Minibinder mutations against an Enterococcus phage head closure protein

The binder covers a surface of strands and loops on the phage head closure protein from Enterococcus. Hydrophobic side chains, among them two loop phenylalanines, lie here alongside charged and polar groups.

Target sequence: MPLIKTSDLRERVSFVEKKTIKDDRGQPKTTEVEVATVWASIKEQMFKDKVATVGTVLEGTISFIIRYKQDFDINTNMKVKWNNETYEIVDYSKGVFGQDFTVISARLV

Starting binder, 66 residues: SEDERRYRRLILLLNILYIAADAGDVEGAREILREIESNNVGFHDRFIDAHVDQARRVVAELERQQ

This is the structural model for those sequences.
Amino acid sequence: MPLIKTSDLRERVSFVEKKTIKDDRGQPKTTEVEVATVWASIKEQMFKDKVATVGTVLEGTISFIIRYKQDFDINTNMKVKWNNETYEIVDYSKGVFGQDFTVISARLV
Amino acid sequence: SEDERRYRRLILLLNILYIAADAGDVEGAREILREIESNNVGFHDRFIDAHVDQARRVVAELERQQ
Repeated sequence: MPLIKTSDLRERVSFVEKKTIKDDRGQPKTTEVEVATVWASIKEQMFKDKVATVGTVLEGTISFIIRYKQDFDINTNMKVKWNNETYEIVDYSKGVFGQDFTVISARLV
Repeated sequence: SEDERRYRRLILLLNILYIAADAGDVEGAREILREIESNNVGFHDRFIDAHVDQARRVVAELERQQ
């Protein structure tokens, strides 16, 4: 019986967030800072059929599966970079599948 | 609002269940179904209830295929 396994995490994804820093003249500037780059598995949203997803928070989302143990604390203000695209995080569930993984639902920006 | 957060959580959990089902992970799917049932207590949303019923059938089918 197949189980979700760490060896299935074959894609590289980056988590980024906006940070306010000062430019060369001391003025506030919003910039995008990389928080982490991790291994992930990418899964198509199973709810993307017509009625189930249209008008819901999951419309147009995909799932990123990462290890549960990470050196950063995920939050919904972060974005995911994958395949030269940016995804905004809609929600996530930490510690699923025997507390080994986090599943992140994200929508292409 | 609490209703919007509960709705969002239930949709996420349903998606995670289908990921487990696609992988053939019966135990993973059972785990997530339990979380769905717990989060759905007292919620009373027709769309969610229909999908919880479907999720139950998905897990039952996976169990028959073990």

At the start, the binder's first helix supplies most of the contacts, with a few more from a loop and from helices 2 and 3. No measurements enter this account; all structures and outcomes are computed predictions. Each step mutates the best design so far and is compared with it.

1. With Ile16Phe, the predicted association of the binder with the target deteriorates. Ile16, in helix 1, rests against target Phe97 and Val103. The variant cannot be placed on the target with confidence, so its contacts are unknown, but a rigid ring may be too large for this space. Ile16 stays.

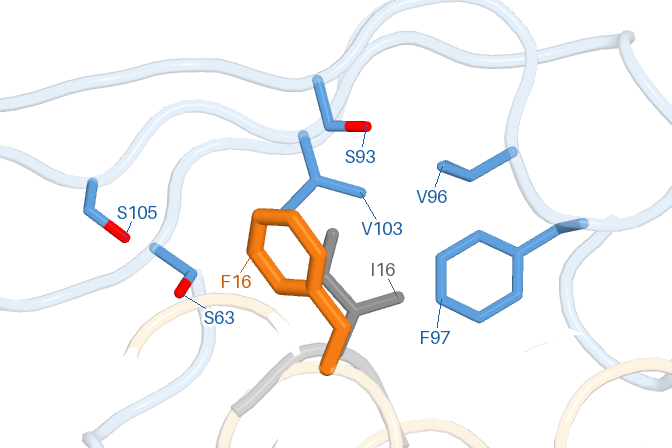
Ile16Phe near target Val96, Phe97 and Val103, with the old side chain in gray, the new one in orange and target residues in blue. Only one of the repeated predictions is pictured each time, with dashes for its possible hydrogen bonds; the discussion ignores those that don't recur across predictions.

2. One would expect the Glu31Tyr variant to bind more weakly than the best design so far. From helix 2, Glu31 hydrogen-bonds to the backbone of target Phe97 and Gly98. Tyrosine plausibly cannot reproduce the carboxylate's hold on that loop, though the variant gives no reliable binding geometry to check this against. Glu31 stays.

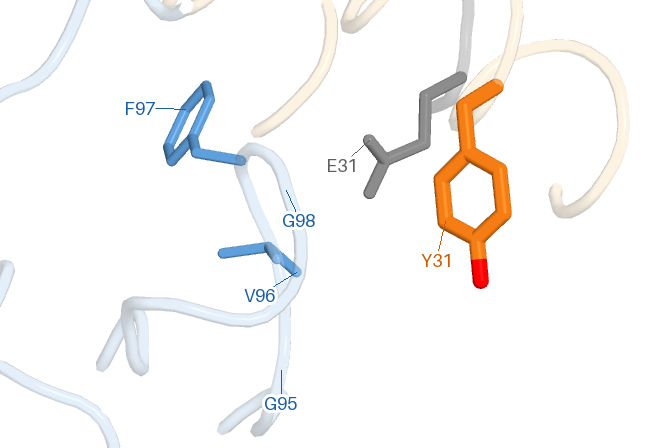
Glu31Tyr beside target Gly95, Val96, Phe97 and Gly98.

3. Ala23Tyr is predicted to improve binding. Ala23, in helix 1, only grazes target Pro2 and Ile4, whereas tyrosine lies against target Ile4 and Lys43. Binder Asp22 also gains a salt bridge to target Lys43, and binder Ile19 reaches target Ile65. The larger side chain seems to fill unused space and settle its neighbors. Tyr23 is carried forward.

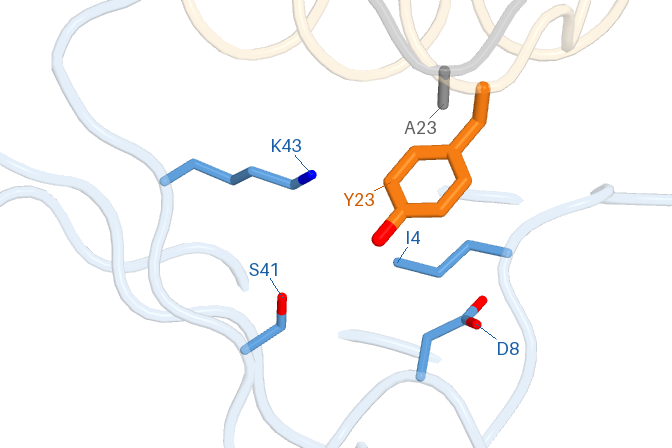
Ala23Tyr with target Ile4, Asp8, Ser41 and Lys43.

4. Following Tyr18Leu, predicted binding is enhanced. Both side chains at this helix 1 position touch target Met46 and Phe47. Elsewhere, the binder's own Phe47 gains target Thr53, while binder Asn15 loses a hydrogen bond to the target backbone. Leucine may fit the nonpolar patch more comfortably, but the contacts do not clearly explain the gain. Leu18 is carried forward.

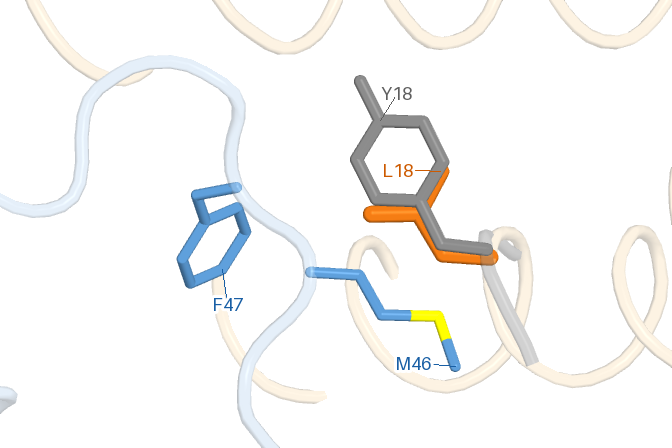
Tyr18Leu beside target Met46 and Phe47.

5. Computationally, the binder carrying Asp22Gln binds comparably to the best design so far. This helix 1 residue exchanges its salt bridge with target Lys43 for a hydrogen bond and still touches target Met46. A neutral polar partner apparently serves the lysine about as well as a charged one. Asp22 stays.

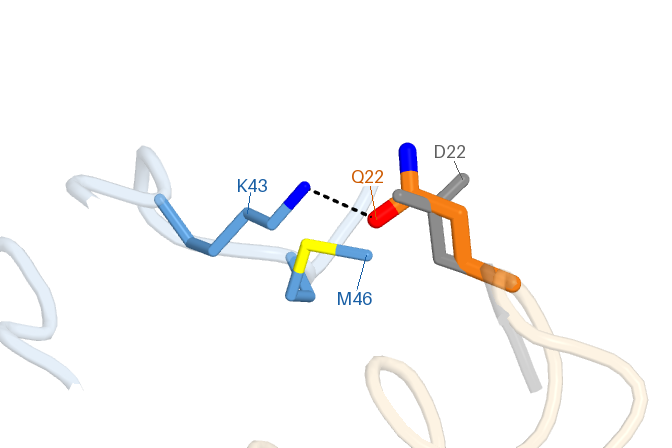
Asp22Gln with target Lys43 and Met46.

6. With Leu12Val, the modelled association seems to hold. Leu12, in helix 1, lies across target strand residues Asp91, Tyr92, Ser93 and Val103; the shorter valine reaches only the first two. New hydrogen bonds, from binder Arg8 to the backbone of target Val90 and from binder Asn15 to target Ser105, may compensate. Leu12 stays.

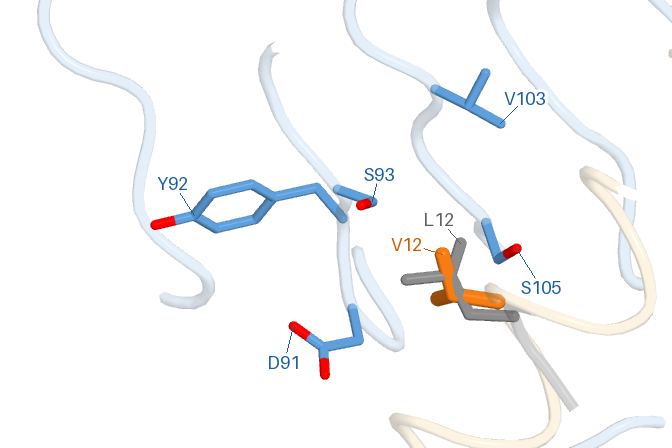
Leu12Val with target Asp91, Tyr92, Ser93 and Val103.

7. One would expect the variant with Leu12Tyr and Ile19Tyr to bind far more weakly. Leu12 covers the target strands, while Ile19, two turns along helix 1, meets target Lys43, Ile65 and Phe97. No dependable model of the mutated complex emerges. Two bulky rings may overcrowd this face, but their effects cannot be separated. Neither is kept.

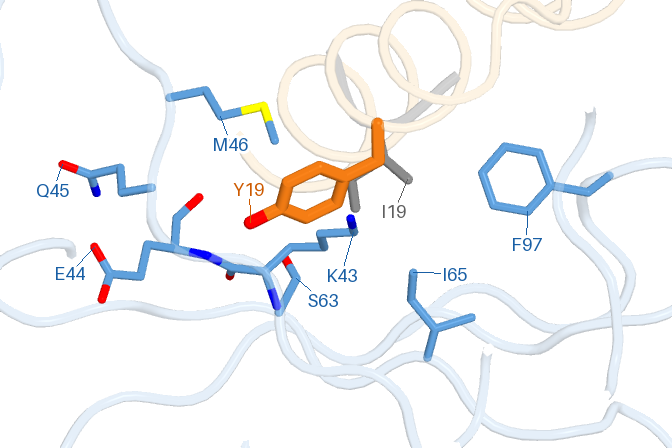
Ile19Tyr, with the variant laid onto the earlier design's pose, near target Lys43, Gln45, Ile65 and Phe97.

8. Gln54Ala is predicted to improve binding greatly. In helix 3, Gln54 touches target Lys48, whereas alanine sits against target Phe47 and Lys50. Binder Tyr23 gains a hydrogen bond to target Asp8, although binder Ile11 and Asn15 lose contact with target Phe47. A small side chain with a strong preference for helices may let helix 3 settle against this loop. Ala54 is carried forward.

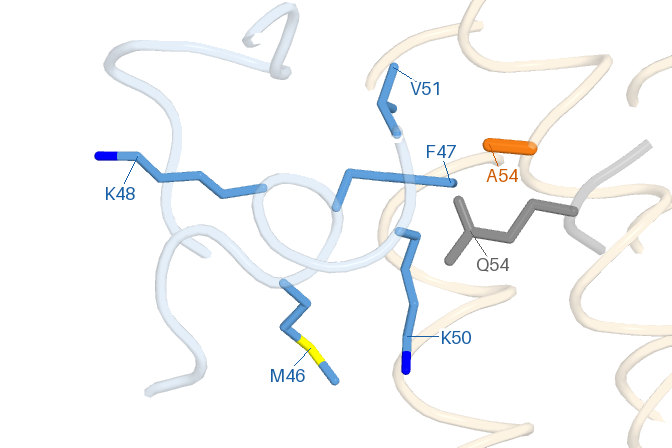
Gln54Ala beside target Phe47, Lys48 and Lys50.

9. Following Leu18Lys, predicted binding is sharply reduced. Leucine contacts target Met46 and Phe47; lysine keeps Met46 but trades the aromatic ring for target Gln45. The likely cost is replacing a hydrophobic contact with a charge that finds no salt-bridge partner. Leu18 stays.

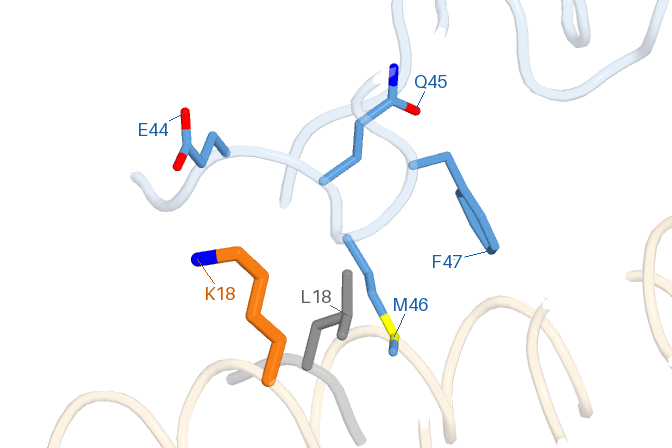
Leu18Lys with target Glu44, Gln45, Met46 and Phe47.

10. Computationally, the binder carrying Ile11Arg binds much less favorably than the best design so far. Ile11, in helix 1, nestles against target Leu58 and Thr61. Arginine instead forms a salt bridge with target Glu59, while binder Arg8 and Tyr23 lose hydrogen bonds. The new charge pair apparently cannot repay the lost packing and the disturbance elsewhere. Ile11 stays.

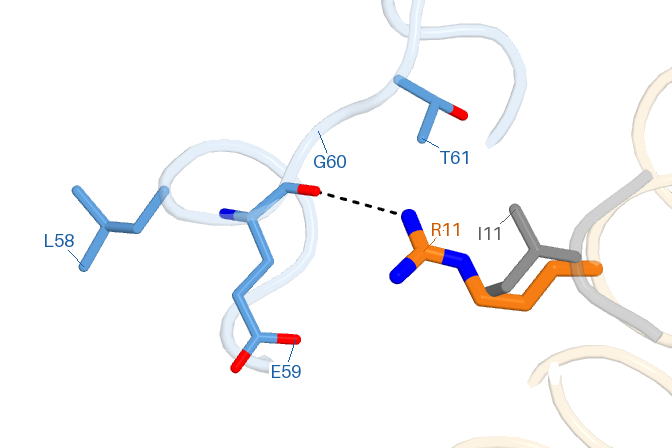
Ile11Arg near target Leu58, Glu59 and Thr61.

11. With Phe47Lys and His51Asn, both in binder helix 3, the modelled association seems to improve. Binder Phe47 touches target Val57 and Leu58, whereas lysine runs along the target loop from Val54 to Val57. His51 only leans on the target; asparagine adds hydrogen bonds to target Thr56 and the backbone of Gly55 and Val57. An amide, able to donate and accept, plausibly suits this loop, but neither mutation is tested alone. Both are carried forward.

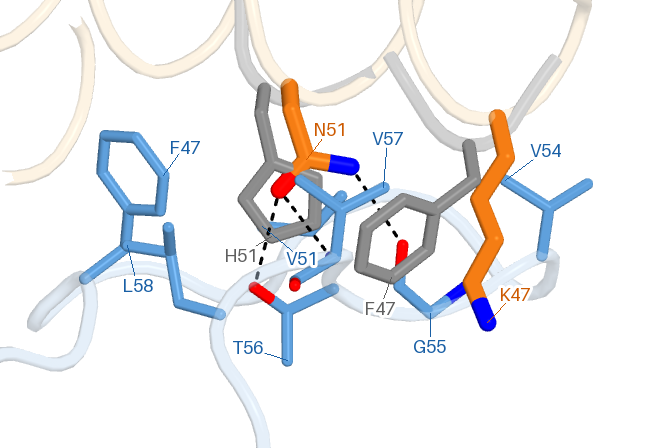
His51Asn and Phe47Lys with target Phe47, Val54, Gly55, Thr56 and Val57.

12. One would expect the variant with Tyr23Ala and Asn51His to bind far more weakly. Both mutations restore starting residues. Ala23 keeps target Leu3 but gives up Ile4, Lys43 and the hydrogen bond to Asp8. His51 merely brushes target Leu58, without asparagine's hydrogen bonds to the loop. Two separate anchors seem to loosen, in unknown proportion. Tyr23 and Asn51 stay.

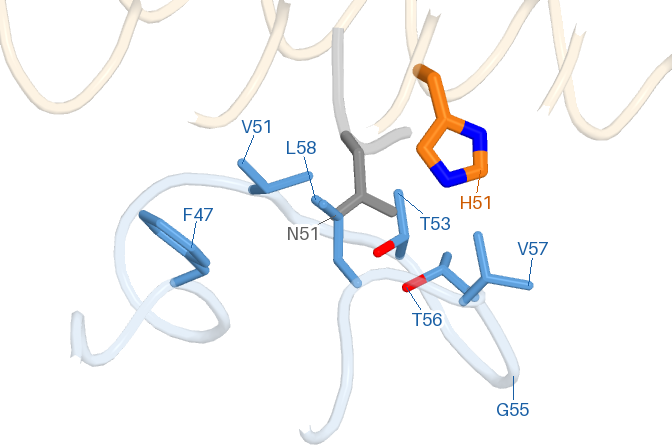
Asn51His near target Gly55, Thr56, Val57 and Leu58.

13. Ala55Tyr together with Arg57Gln is predicted to impair binding. In helix 3, Ala55 touches target Phe47, while tyrosine meets target Val51 and Leu58 instead. Binder Arg57 hydrogen-bonds to the backbone of target Lys50, whereas the shorter glutamine makes no lasting contact. Either the added bulk or the lost bond could be responsible. Neither mutation is kept.

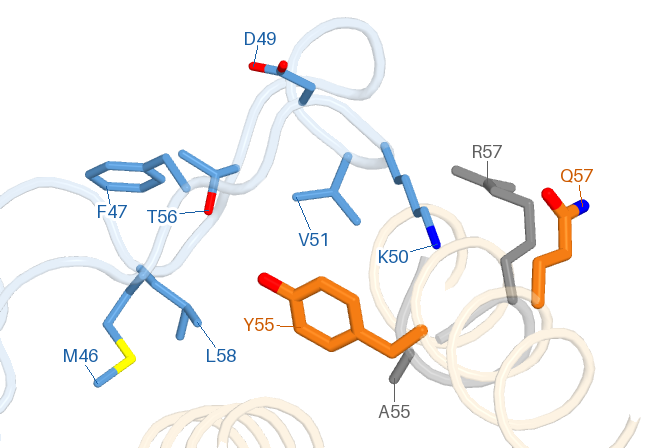
Ala55Tyr and Arg57Gln with target Phe47, Lys50, Val51 and Leu58.

14. Following Leu12Met and Leu18Tyr, predicted binding is greatly reduced. Methionine retains target Tyr92, Ser93 and Val103 but loses Asp91 and Ser105. Tyrosine keeps target Phe47 and exchanges Gln45 for Met46. The binder shifts, and its Arg9 loses both a salt bridge and a hydrogen bond. Step 4 suggests that Tyr18 contributes, but methionine's share is unknown. Both leucines stay.

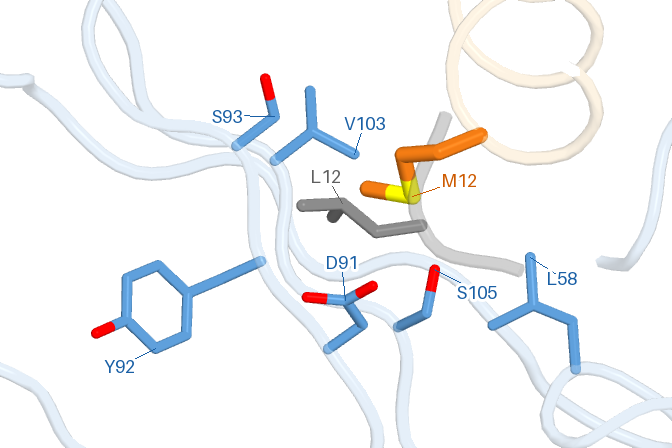
Leu12Met with target Asp91, Tyr92, Ser93, Val103 and Ser105.

15. Computationally, the binder carrying Lys47Leu and Ala50Phe binds less favorably than the best design so far. In helix 3, leucine retains only target Val57 from the stretch that lysine covers. Ala50 skims target Val51, Ala52 and Val54, while phenylalanine rests on target Thr53. Extra hydrophobicity seems a poor trade for coverage of this loop, though neither mutation is isolated. Both are dropped.

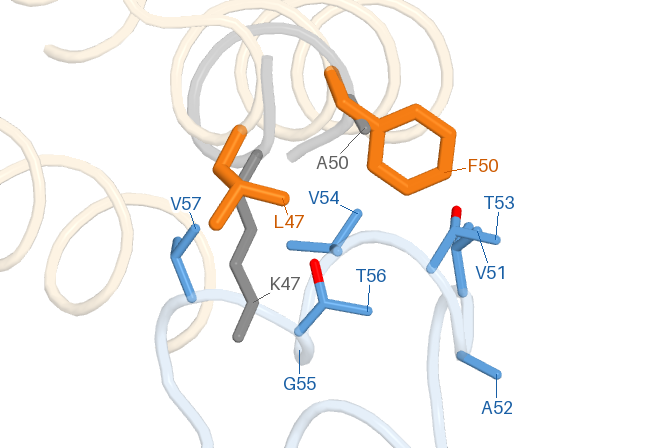
Lys47Leu and Ala50Phe beside target residues Val51 through Val57.

16. With Arg9Leu, the modelled association seems to deteriorate severely. Arg9, in helix 1, forms a salt bridge with target Asp91 and a hydrogen bond to the backbone of target Tyr92. Leucine can make neither and scarcely reaches Asp91, which suggests that this polar attachment to the strand is a major anchor. Arg9 stays.

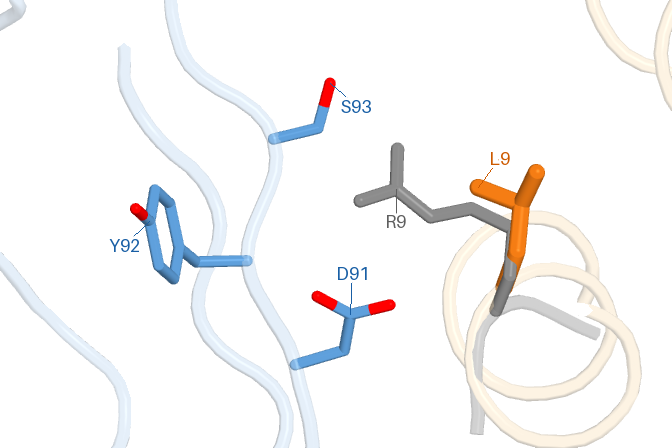
Arg9Leu beside target Asp91, Tyr92 and Ser93.

17. One would expect the variant with Arg8Ile and Leu18Val to bind more weakly. In helix 1, Arg8 lies against target Val90, whereas isoleucine meets target Val57 and Asp91. Val18 touches target Met46 in place of Gln45 and Phe47. The binder moves, and its Leu12 loses target Val103 and Ser105. Both replacements are shorter and branch near the backbone, so either could alter the fit. Neither is kept.

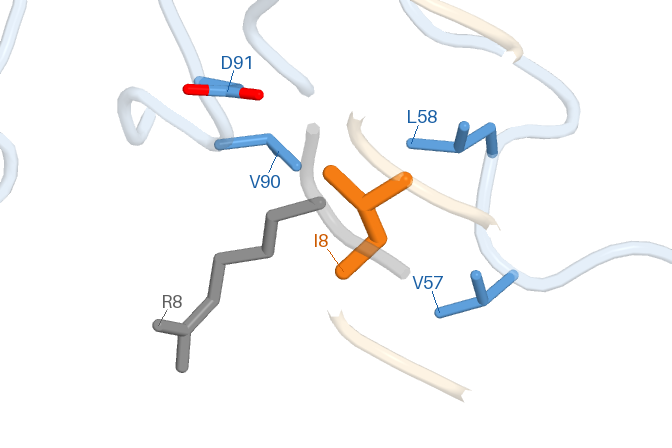
Arg8Ile with target Val57, Leu58, Val90 and Asp91.

The best design overall comes from step 11. It carries Tyr18Leu, Ala23Tyr, Phe47Lys, His51Asn and Gln54Ala, has a confidently modelled interface, and is predicted to bind far better than the starting binder.

Final binder: SEDERRYRRLILLLNILLIAADYGDVEGAREILREIESNNVGFHDRKIDANVDAARRVVAELERQQ

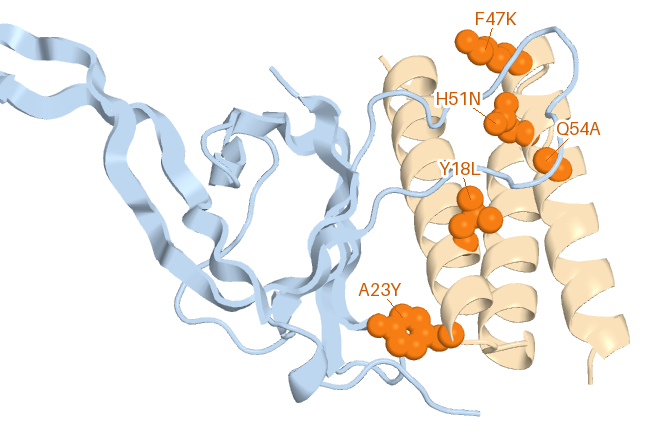
The whole final complex, with the target in pale blue, the binder in pale orange and side chains that differ from the start as orange spheres.

Along binder helix 1, the predictions favor a row of medium-sized aliphatic side chains between two anchors. Ile11 meets target Val57, Leu12 covers the target strands, Ile16 and Ile19 share target Phe97, and Leu18 touches target Phe47. At one end, binder Arg9 pairs with target Asp91. At the other, binder Tyr23 lies against the target's N-terminal segment and hydrogen-bonds to its Asp8. Valine at binder position 12 and glutamine at 22 appear tolerated in the design where they are tried.

Along helix 3, the predictions favor a small residue at position 54, beside target Phe47. They also favor Lys47 and Asn51 as a pair, giving a long side chain that follows the target's Val54 to Val57 loop and an amide that bonds to its backbone.

The predictions disfavor positive charge at binder positions 11 and 18, aromatic replacements at 16, 18 and 31, and loss of Arg9. Added rings at 12, 19, 50 and 55 also warrant caution, although that evidence comes only from paired mutations.